The target is phosphatidylserine decarboxylase.

Target sequence: MTSDLDLAFKEAFSSISELNEAVAPDIMLKFYAYYKQATFGSTFPFDVKLDVRNAFKINAWMQLKNMSAKQAKKEYIKLAMIVLKAKIK

Starting antibody Fv, numbered sequentially along each chain: VH: EVQLVQSGAEVKKPGSSVKVSCKASGGEFDVFVISWVRQAPGQGLEWMGGIELLLDSTNYAQKFQGRVTITADESTSTAYMELSSLRSEDTAVYYCARQTPELLFLGIWGQGTLVTVSS VL: NFMLTQPHSVSESPGKTVTISCTRSSGSIGNNYVYWYQQRPGSAPTTVIYRDNNRASGVPDRFSGSIDSSSNSASLTISGLKTEDEADYYCQSVPRRISINVFGGGTKLTVL

Predicted structure:
Amino acid sequence: MTSDLDLAFKEAFSSISELNEAVAPDIMLKFYAYYKQATFGSTFPFDVKLDVRNAFKINAWMQLKNMSAKQAKKEYIKLAMIVLKAKIK
Amino acid sequence: EVQLVQSGAEVKKPGSSVKVSCKASGGEFDVFVISWVRQAPGQGLEWMGGIELLLDSTNYAQKFQGRVTITADESTSTAYMELSSLRSEDTAVYYCARQTPELLFLGIWGQGTLVTVSS
Amino acid sequence: NFMLTQPHSVSESPGKTVTISCTRSSGSIGNNYVYWYQQRPGSAPTTVIYRDNNRASGVPDRFSGSIDSSSNSASLTISGLKTEDEADYYCQSVPRRISINVFGGGTKLTVL
């Protein structure tokens, strides 16, 4: 049975994924980090050479070390609410 | 199953205040938006305001700004709407309703609370 | 800021199609999502359409929503009309930037 939190998280993810308008890169890094932490926890990839873009993504995710899946989902939803308020739709 | 159960009907005198409660059962309380909507006898739905629990933010319809206060107590999963300086035209059924943060439709409604303002 | 205007009442025969309009007074109807609610006497409203054209869970396929930019309006269309569809219907728009809700005046649907 899907929890209310899981449903709200899926809805937030869908809404952000369907946006046609640009979102600032630093905000998108936060969405990435919260999503990875919510979904995979602190299972960061092994240290291999990464390009600069991937390095920023993984670093943002690593900054959420020890954040629970529940908290990461709430932070994702909160950020989505802020971003969606800034858009007409 | 999520339900919103409101406090009982009230009879109030002009100039007084009323505070209606809306208790949520089941599910996560703090991830949702609680809106308050009223309906005067024989009339349509009128949005009064809402509280975005996750953002700790309240928003009010301009008509009610300064007279309405919406609060919540997460420990009891209860939202409150207080309307002050009551007038006879405030006689209405007051509903609370829950909306998801992203879809924004009022998917779950309380049973309604009749507030009658008469002398 | 803006108003949503609905016809006061509409009527139609069982099996037919009815359309309820919701016209926005200022600004484009397309600027904000439109929602539709059904309310039976003595009951709280229930959602039928969210985000312009999506049916809420349990709502039959014969209910549909649409947006018409040329008339600056939204519409709720009910095909294959049944007597149980007799109710009041409200449109609502949600300006996301200021998190306020605007309801239309409501439409009484009579099924004759």

All complexes here are computed models, and all binding outcomes are predictions rather than measurements.

Once heavy L55F/R98D and light R96Y are introduced in step 1, the binder is predicted to bind far more loosely. In the starting design, heavy Leu55 rests against target Lys78, Met81 and Ile82, heavy Arg98 forms a salt bridge with target Asp4, and light Arg96 only grazes the target. The variant has no reliable pose, but placing an aspartate opposite another plausibly turns attraction into repulsion.

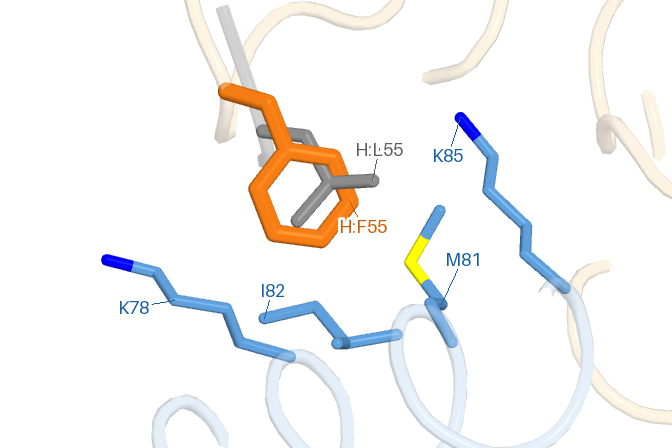
Heavy L55F on the earlier pose, with the old side chain gray, the new one orange, and target Lys78, Met81, Ile82 and Lys85 blue. Only one of the repeated predictions is pictured each time, with dashes for its possible hydrogen bonds; the description keeps to bonds found in a majority of the models.

With heavy E28Y/D30Q/E52Q in step 2, the modelled binder holds the target less firmly. The three original acids pair with target Lys70, Lys74 and Lys85, respectively. Neutral replacements cannot keep those salt bridges, which may explain the loss, although their new contacts are uncertain.

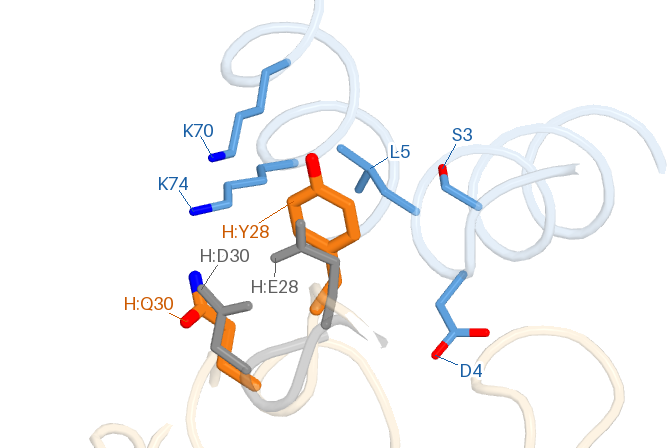
Heavy E28Y/D30Q with target Asp4, Leu5, Lys70 and Lys74.

Taken together in step 3, heavy L54S/E102F and light R96D appear to disfavor binding in the model. Heavy Leu54 lies against target Ile77, Lys78 and Met81, a surface that small, polar serine would cover poorly. Phenylalanine removes the charge of heavy Glu102, which sits awkwardly near target Glu11, but adds a bulky ring. No dependable pose shows which effect dominates.

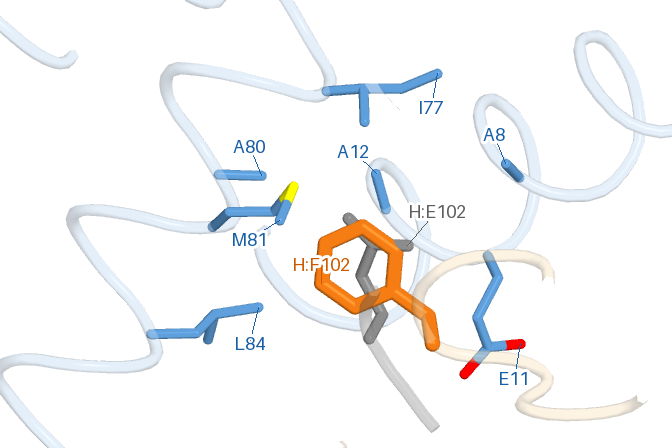
Heavy E102F with target Glu11, Ala12, Ala80, Met81 and Leu84.

Once step 4 brings heavy D30I and light G30K/N32R into the starting design, predicted binding is far tighter. Heavy residue 30 trades its salt bridge with target Lys74 for a glancing contact, and neither new light residue touches the target steadily. The pose shifts: heavy Glu28 gains hydrogen bonds to the backbone of target Asp4 and Leu5, while heavy Phe32 and Pro101 lose some packing. These contacts do not readily explain so large a gain. All three edits are carried forward in the best design so far.

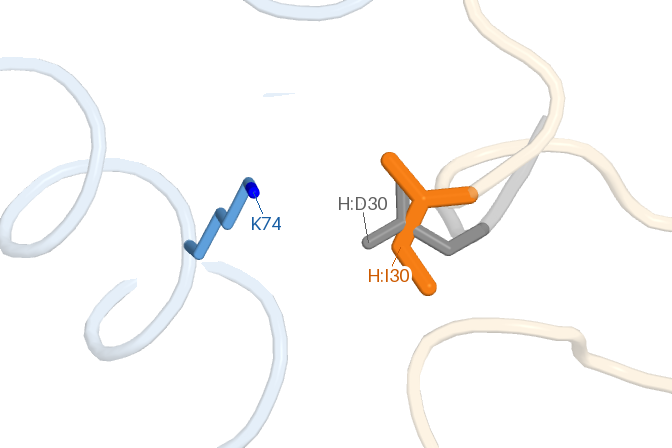
Heavy D30I with target Lys74.

With heavy V31I/L104D and light R32S in step 5, the binder is expected to hold the target far less firmly. Heavy Val31 fits against target Asp4 and Leu5, heavy Leu104 meets target Glu11, and light Arg32 has no lasting contact. The variant cannot be placed reliably, but a new negative charge beside target Glu11 is a reasonable suspect.

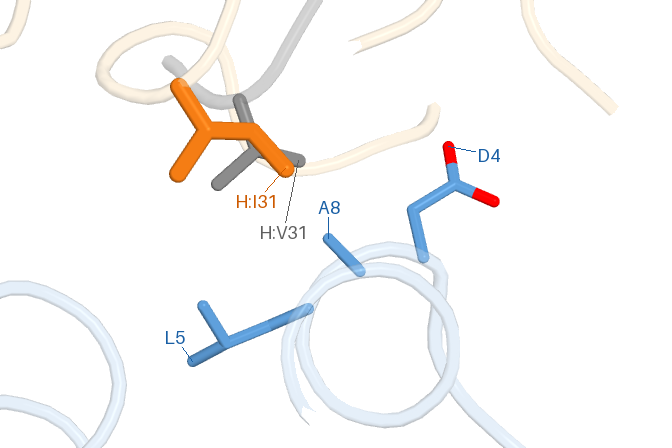
Heavy V31I with target Asp4, Leu5 and Ala8.

As a set, heavy E52S/L54W and light I98V in step 6 are predicted to disfavor binding strongly. Before the edits, heavy Glu52 pairs with target Lys85, heavy Leu54 sits among target Lys74, Ile77 and Lys78, and light Ile98 touches target Lys85 and Ile88. Tryptophan may be too large for the leucine's place, though no clear pose emerges to confirm it.

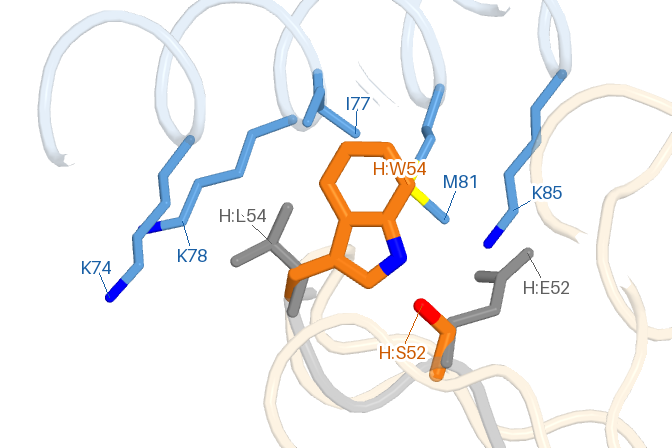
Heavy E52S/L54W on the earlier pose, with target Lys74, Ile77, Lys78, Met81 and Lys85.

Once heavy E28Y/L54Q/L104H is in place in step 7, computed binding is far looser, and the pose is uncertain. The edits remove the heavy Glu28 carboxylate, which hydrogen-bonds to the target backbone, and put polar groups where two leucines pack. Those leucines touch charged target residues, but lysine and glutamate have hydrocarbon stems that can suit a nonpolar neighbor.

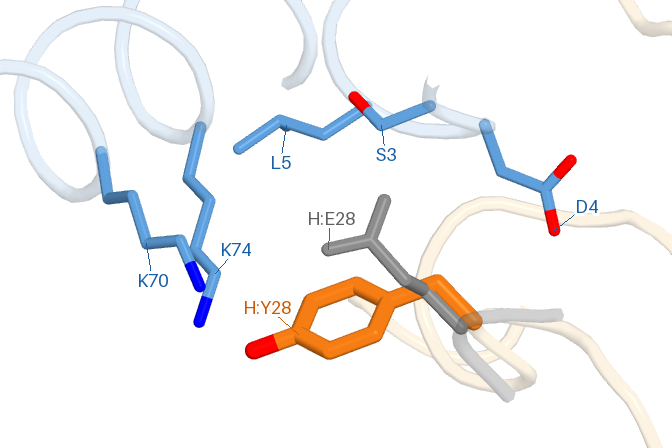
Heavy E28Y on the earlier pose, with target Asp4, Leu5, Lys70 and Lys74.

With heavy E28T/I30D in step 8, the predicted hold is far weaker. Threonine is probably too short to reproduce all the hydrogen bonds from heavy Glu28 to target Asp4 and Leu5, on which this particular design may depend. Heavy Asp30 could regain its bridge to target Lys74, but there is no trustworthy pose in which to check.

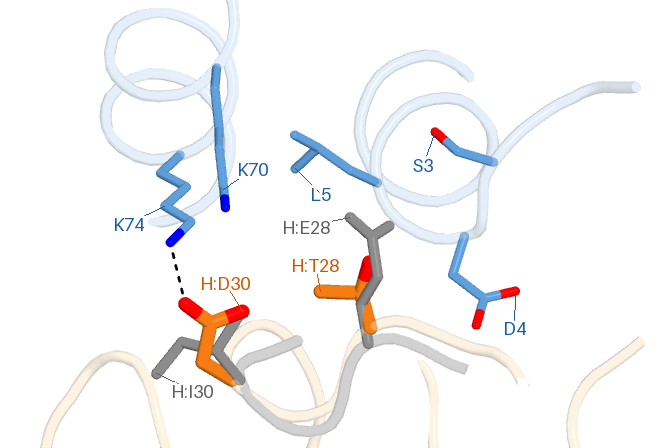
Heavy E28T/I30D with target Asp4, Leu5, Lys70 and Lys74.

Taken as a pair in step 9, heavy L54E/R98K appears to disfavor binding sharply in the model, which settles on no pose. Glutamate puts a charge where heavy Leu54 covers target Ile77, a cost that nearby target Lys74 and Lys78 may not repay. Lysine keeps the charge of heavy Arg98 but could lack the reach to pair with target Asp4.

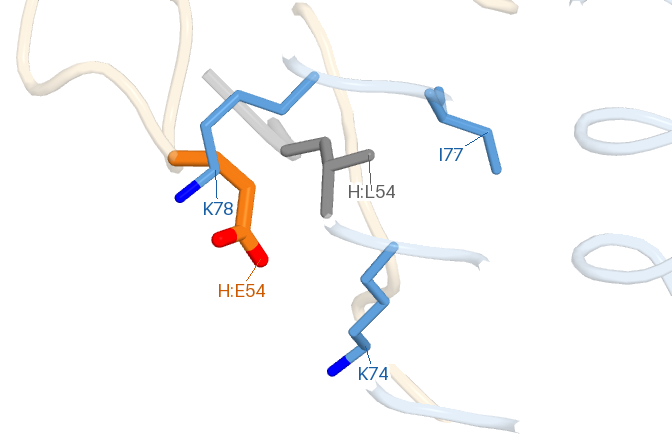
Heavy L54E with target Lys74, Ile77 and Lys78.

Once heavy E28D/I30E/E102I is introduced in step 10, the binder is predicted to bind about as before. Heavy Glu102 only brushes target Leu7 and Glu11, whereas isoleucine, in a shifted pose, nestles among target Glu11, Ala12, Ala80, Met81 and Leu84. Heavy Asp28 and Glu30 bridge to target Lys70 and Lys74. Lost hydrogen bonds, from heavy residue 28 to target Asp4 and from heavy Ser57 to target Lys85, may offset these gains. The step 4 variant remains the best design so far.

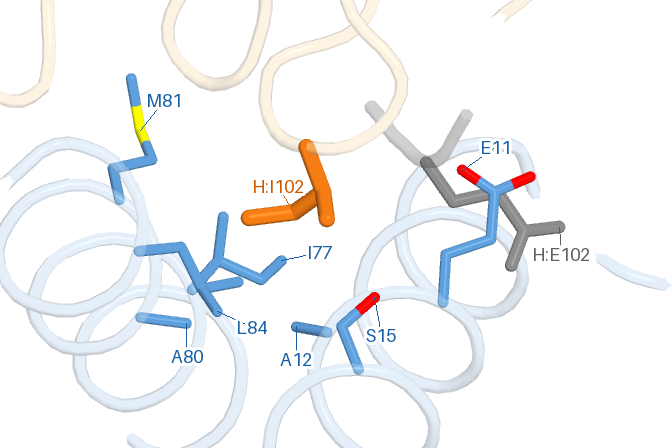
Heavy E102I on the new pose, with target Glu11, Ala12, Ala80, Met81 and Leu84.

With heavy E52D and light R97E/I98L in step 11, the computed hold is far less firm. Light Arg97 hydrogen-bonds to target Ser15 and leans on target Leu84, contacts that a shorter, oppositely charged residue may lose. The other edits alter reach and shape near target Lys85. The pose is unresolved, and no single edit can be blamed.

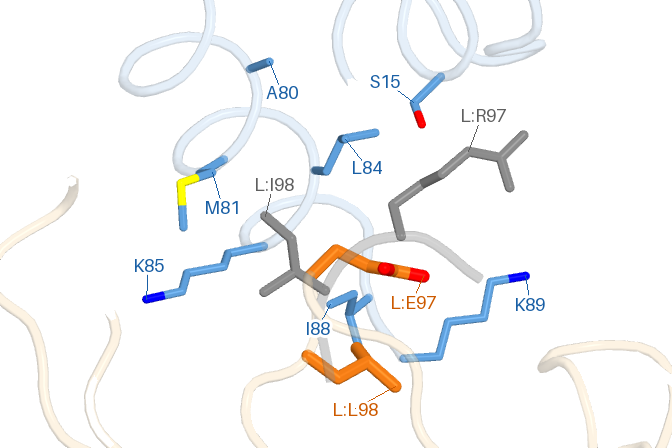
Light R97E/I98L on the earlier pose, with target Ser15, Leu84, Lys85 and Ile88.

Taken as a pair in step 12, heavy I30D/E102I is predicted to favor binding. Heavy Asp30 restores the salt bridge to target Lys74, and heavy Ile102 again fills the largely nonpolar patch between target helices, adding a backbone hydrogen bond to target Glu11. As the pose shifts, heavy Glu28 leaves target Asp4 for target Lys74. Isoleucine seems to suit its patch better than an acid does, but step 10 shares that edit, so heavy positions 28 and 30 probably matter too. Both edits are kept.

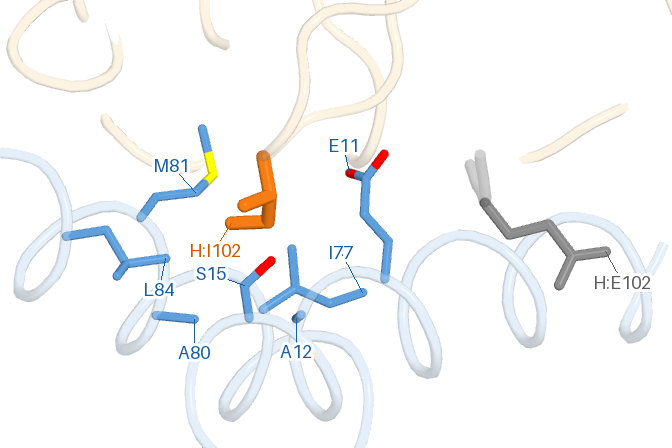
Heavy E102I on the new pose, with target Glu11, Ala12, Ala80, Met81 and Leu84.

Once heavy E28W/D30E/F32Y is made in step 13, the binder is expected to bind more loosely. Heavy Glu28 touches target Leu5 and pairs with target Lys70 and Lys74, whereas tryptophan finds no stable partner. Heavy Glu30 keeps the bridge to target Lys74, and heavy Tyr32 adds a hydrogen bond to the backbone of target Asp4. Tryptophan is thus the likeliest cause, although heavy Leu54 also slips off target Met81.

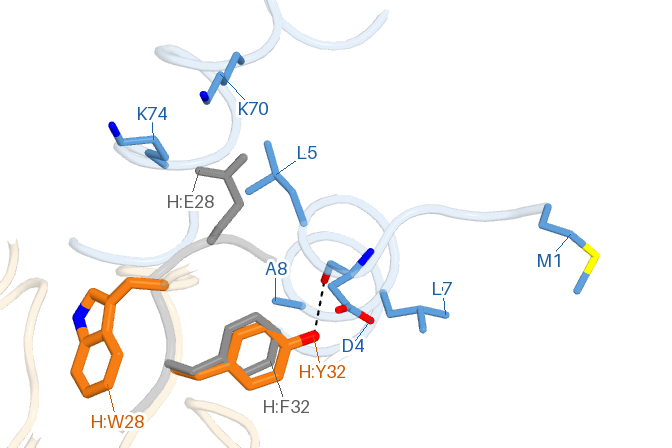
Heavy E28W/F32Y with target Asp4, Leu5, Ala8, Lys70 and Lys74.

With heavy E28T/V33P and light K30G in step 14, the modelled binder holds the target more firmly. Heavy Thr28 replaces the lysine bridges with backbone and side-chain hydrogen bonds to target Asp4. Heavy Pro33 just reaches target Met81, and light residue 30 still has no steady contact. Heavy Thr28 and Asp30 fare badly in step 8, so their value seems to depend on the setting, which now includes heavy Pro33 and Ile102. All three edits join the best design so far.

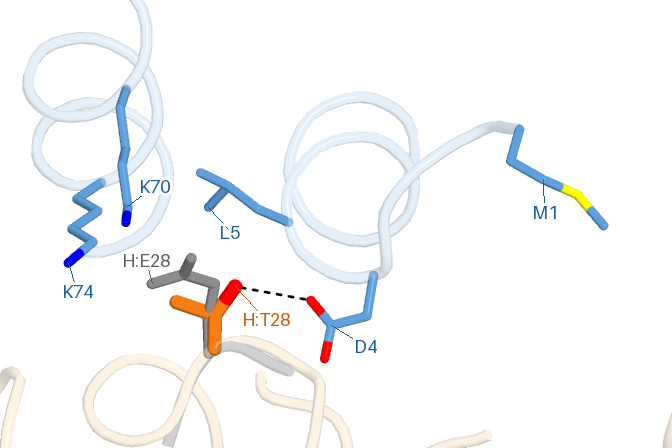
Heavy E28T with target Asp4, Leu5, Lys70 and Lys74.

Taken together in step 15, the heavy F32M/L55D edits appear to disfavor predicted binding strongly. Heavy Phe32 lies against target Asp4 and Ala8, and heavy Leu55 against target Met81, Ile82 and Lys85. The new contacts are uncertain, but losing the ring and pressing a charge onto methionine and isoleucine could both be costly.

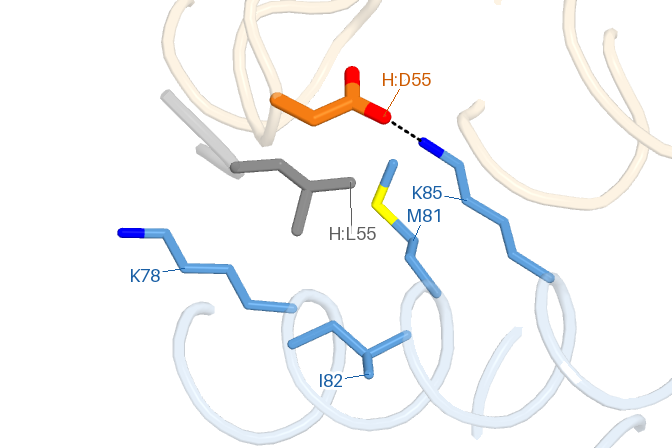
Heavy L55D with target Lys78, Met81, Ile82 and Lys85.

Once heavy E52G and light R96E are introduced in step 16, predicted binding is about unchanged. The heavy Glu52 bridge to target Lys85 disappears, as does the packing of light Arg96 against target Leu84 and Ile88, while light Gly30 gains a backbone hydrogen bond to target Lys89. The lost contacts may be dispensable here, or compensated. Neither edit is kept.

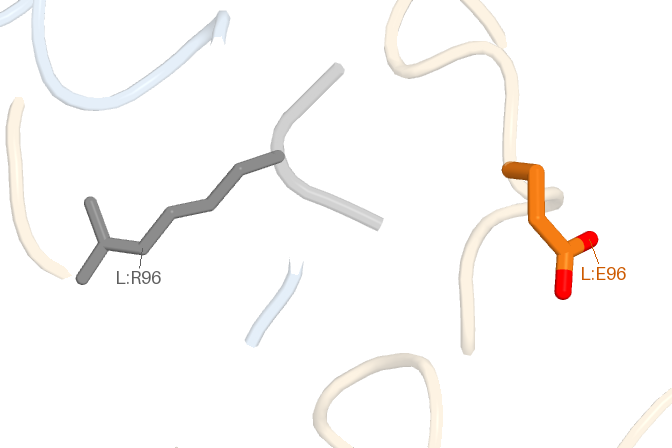
Light R96E on the new pose, with no target residue near enough to draw.

The best design overall comes from step 14. It differs from the start by heavy E28T/V33P/E102I and light N32R, and is predicted to bind far better, through a confidently modelled interface.

Its sequence: VH: EVQLVQSGAEVKKPGSSVKVSCKASGGTFDVFPISWVRQAPGQGLEWMGGIELLLDSTNYAQKFQGRVTITADESTSTAYMELSSLRSEDTAVYYCARQTPILLFLGIWGQGTLVTVSS VL: NFMLTQPHSVSESPGKTVTISCTRSSGSIGNRYVYWYQQRPGSAPTTVIYRDNNRASGVPDRFSGSIDSSSNSASLTISGLKTEDEADYYCQSVPRRISINVFGGGTKLTVL

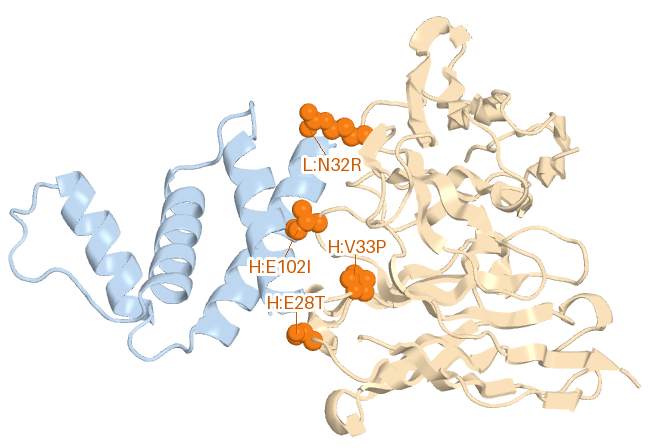
The whole final complex, with the target pale blue, the binder pale orange, and side chains that differ from the start as orange spheres.

Against this target, the predictions favor a center of medium-sized nonpolar side chains on the helices. Heavy Leu54 and Leu55 cover target Ile77, Lys78, Met81 and Ile82, heavy Pro101 meets target Ala8, Ile77 and Met81, and heavy Ile102 fits among target Glu11, Ala12, Ala80 and Leu84.

Around that center they favor matched polar partners: an acid at heavy 30 for target Lys74, and arginine at heavy 98 with a small hydrogen-bonding residue at heavy 28 for target Asp4, which heavy Phe32 also touches. The choices at heavy 28 and 30 depend on the rest of the design. Light Tyr33, Arg96 and Arg97 line target Ile88, while light Ser99 and heavy Glu52 engage target Lys85, although heavy Glu52 and light Arg96 can be replaced together at little predicted cost.

The predictions argue against polar, charged or aromatic replacements at heavy 54 and 55, large rings at heavy 28, and acids at heavy 98, heavy 104 or light 97. Because every step combines edits, each of these preferences remains an inference.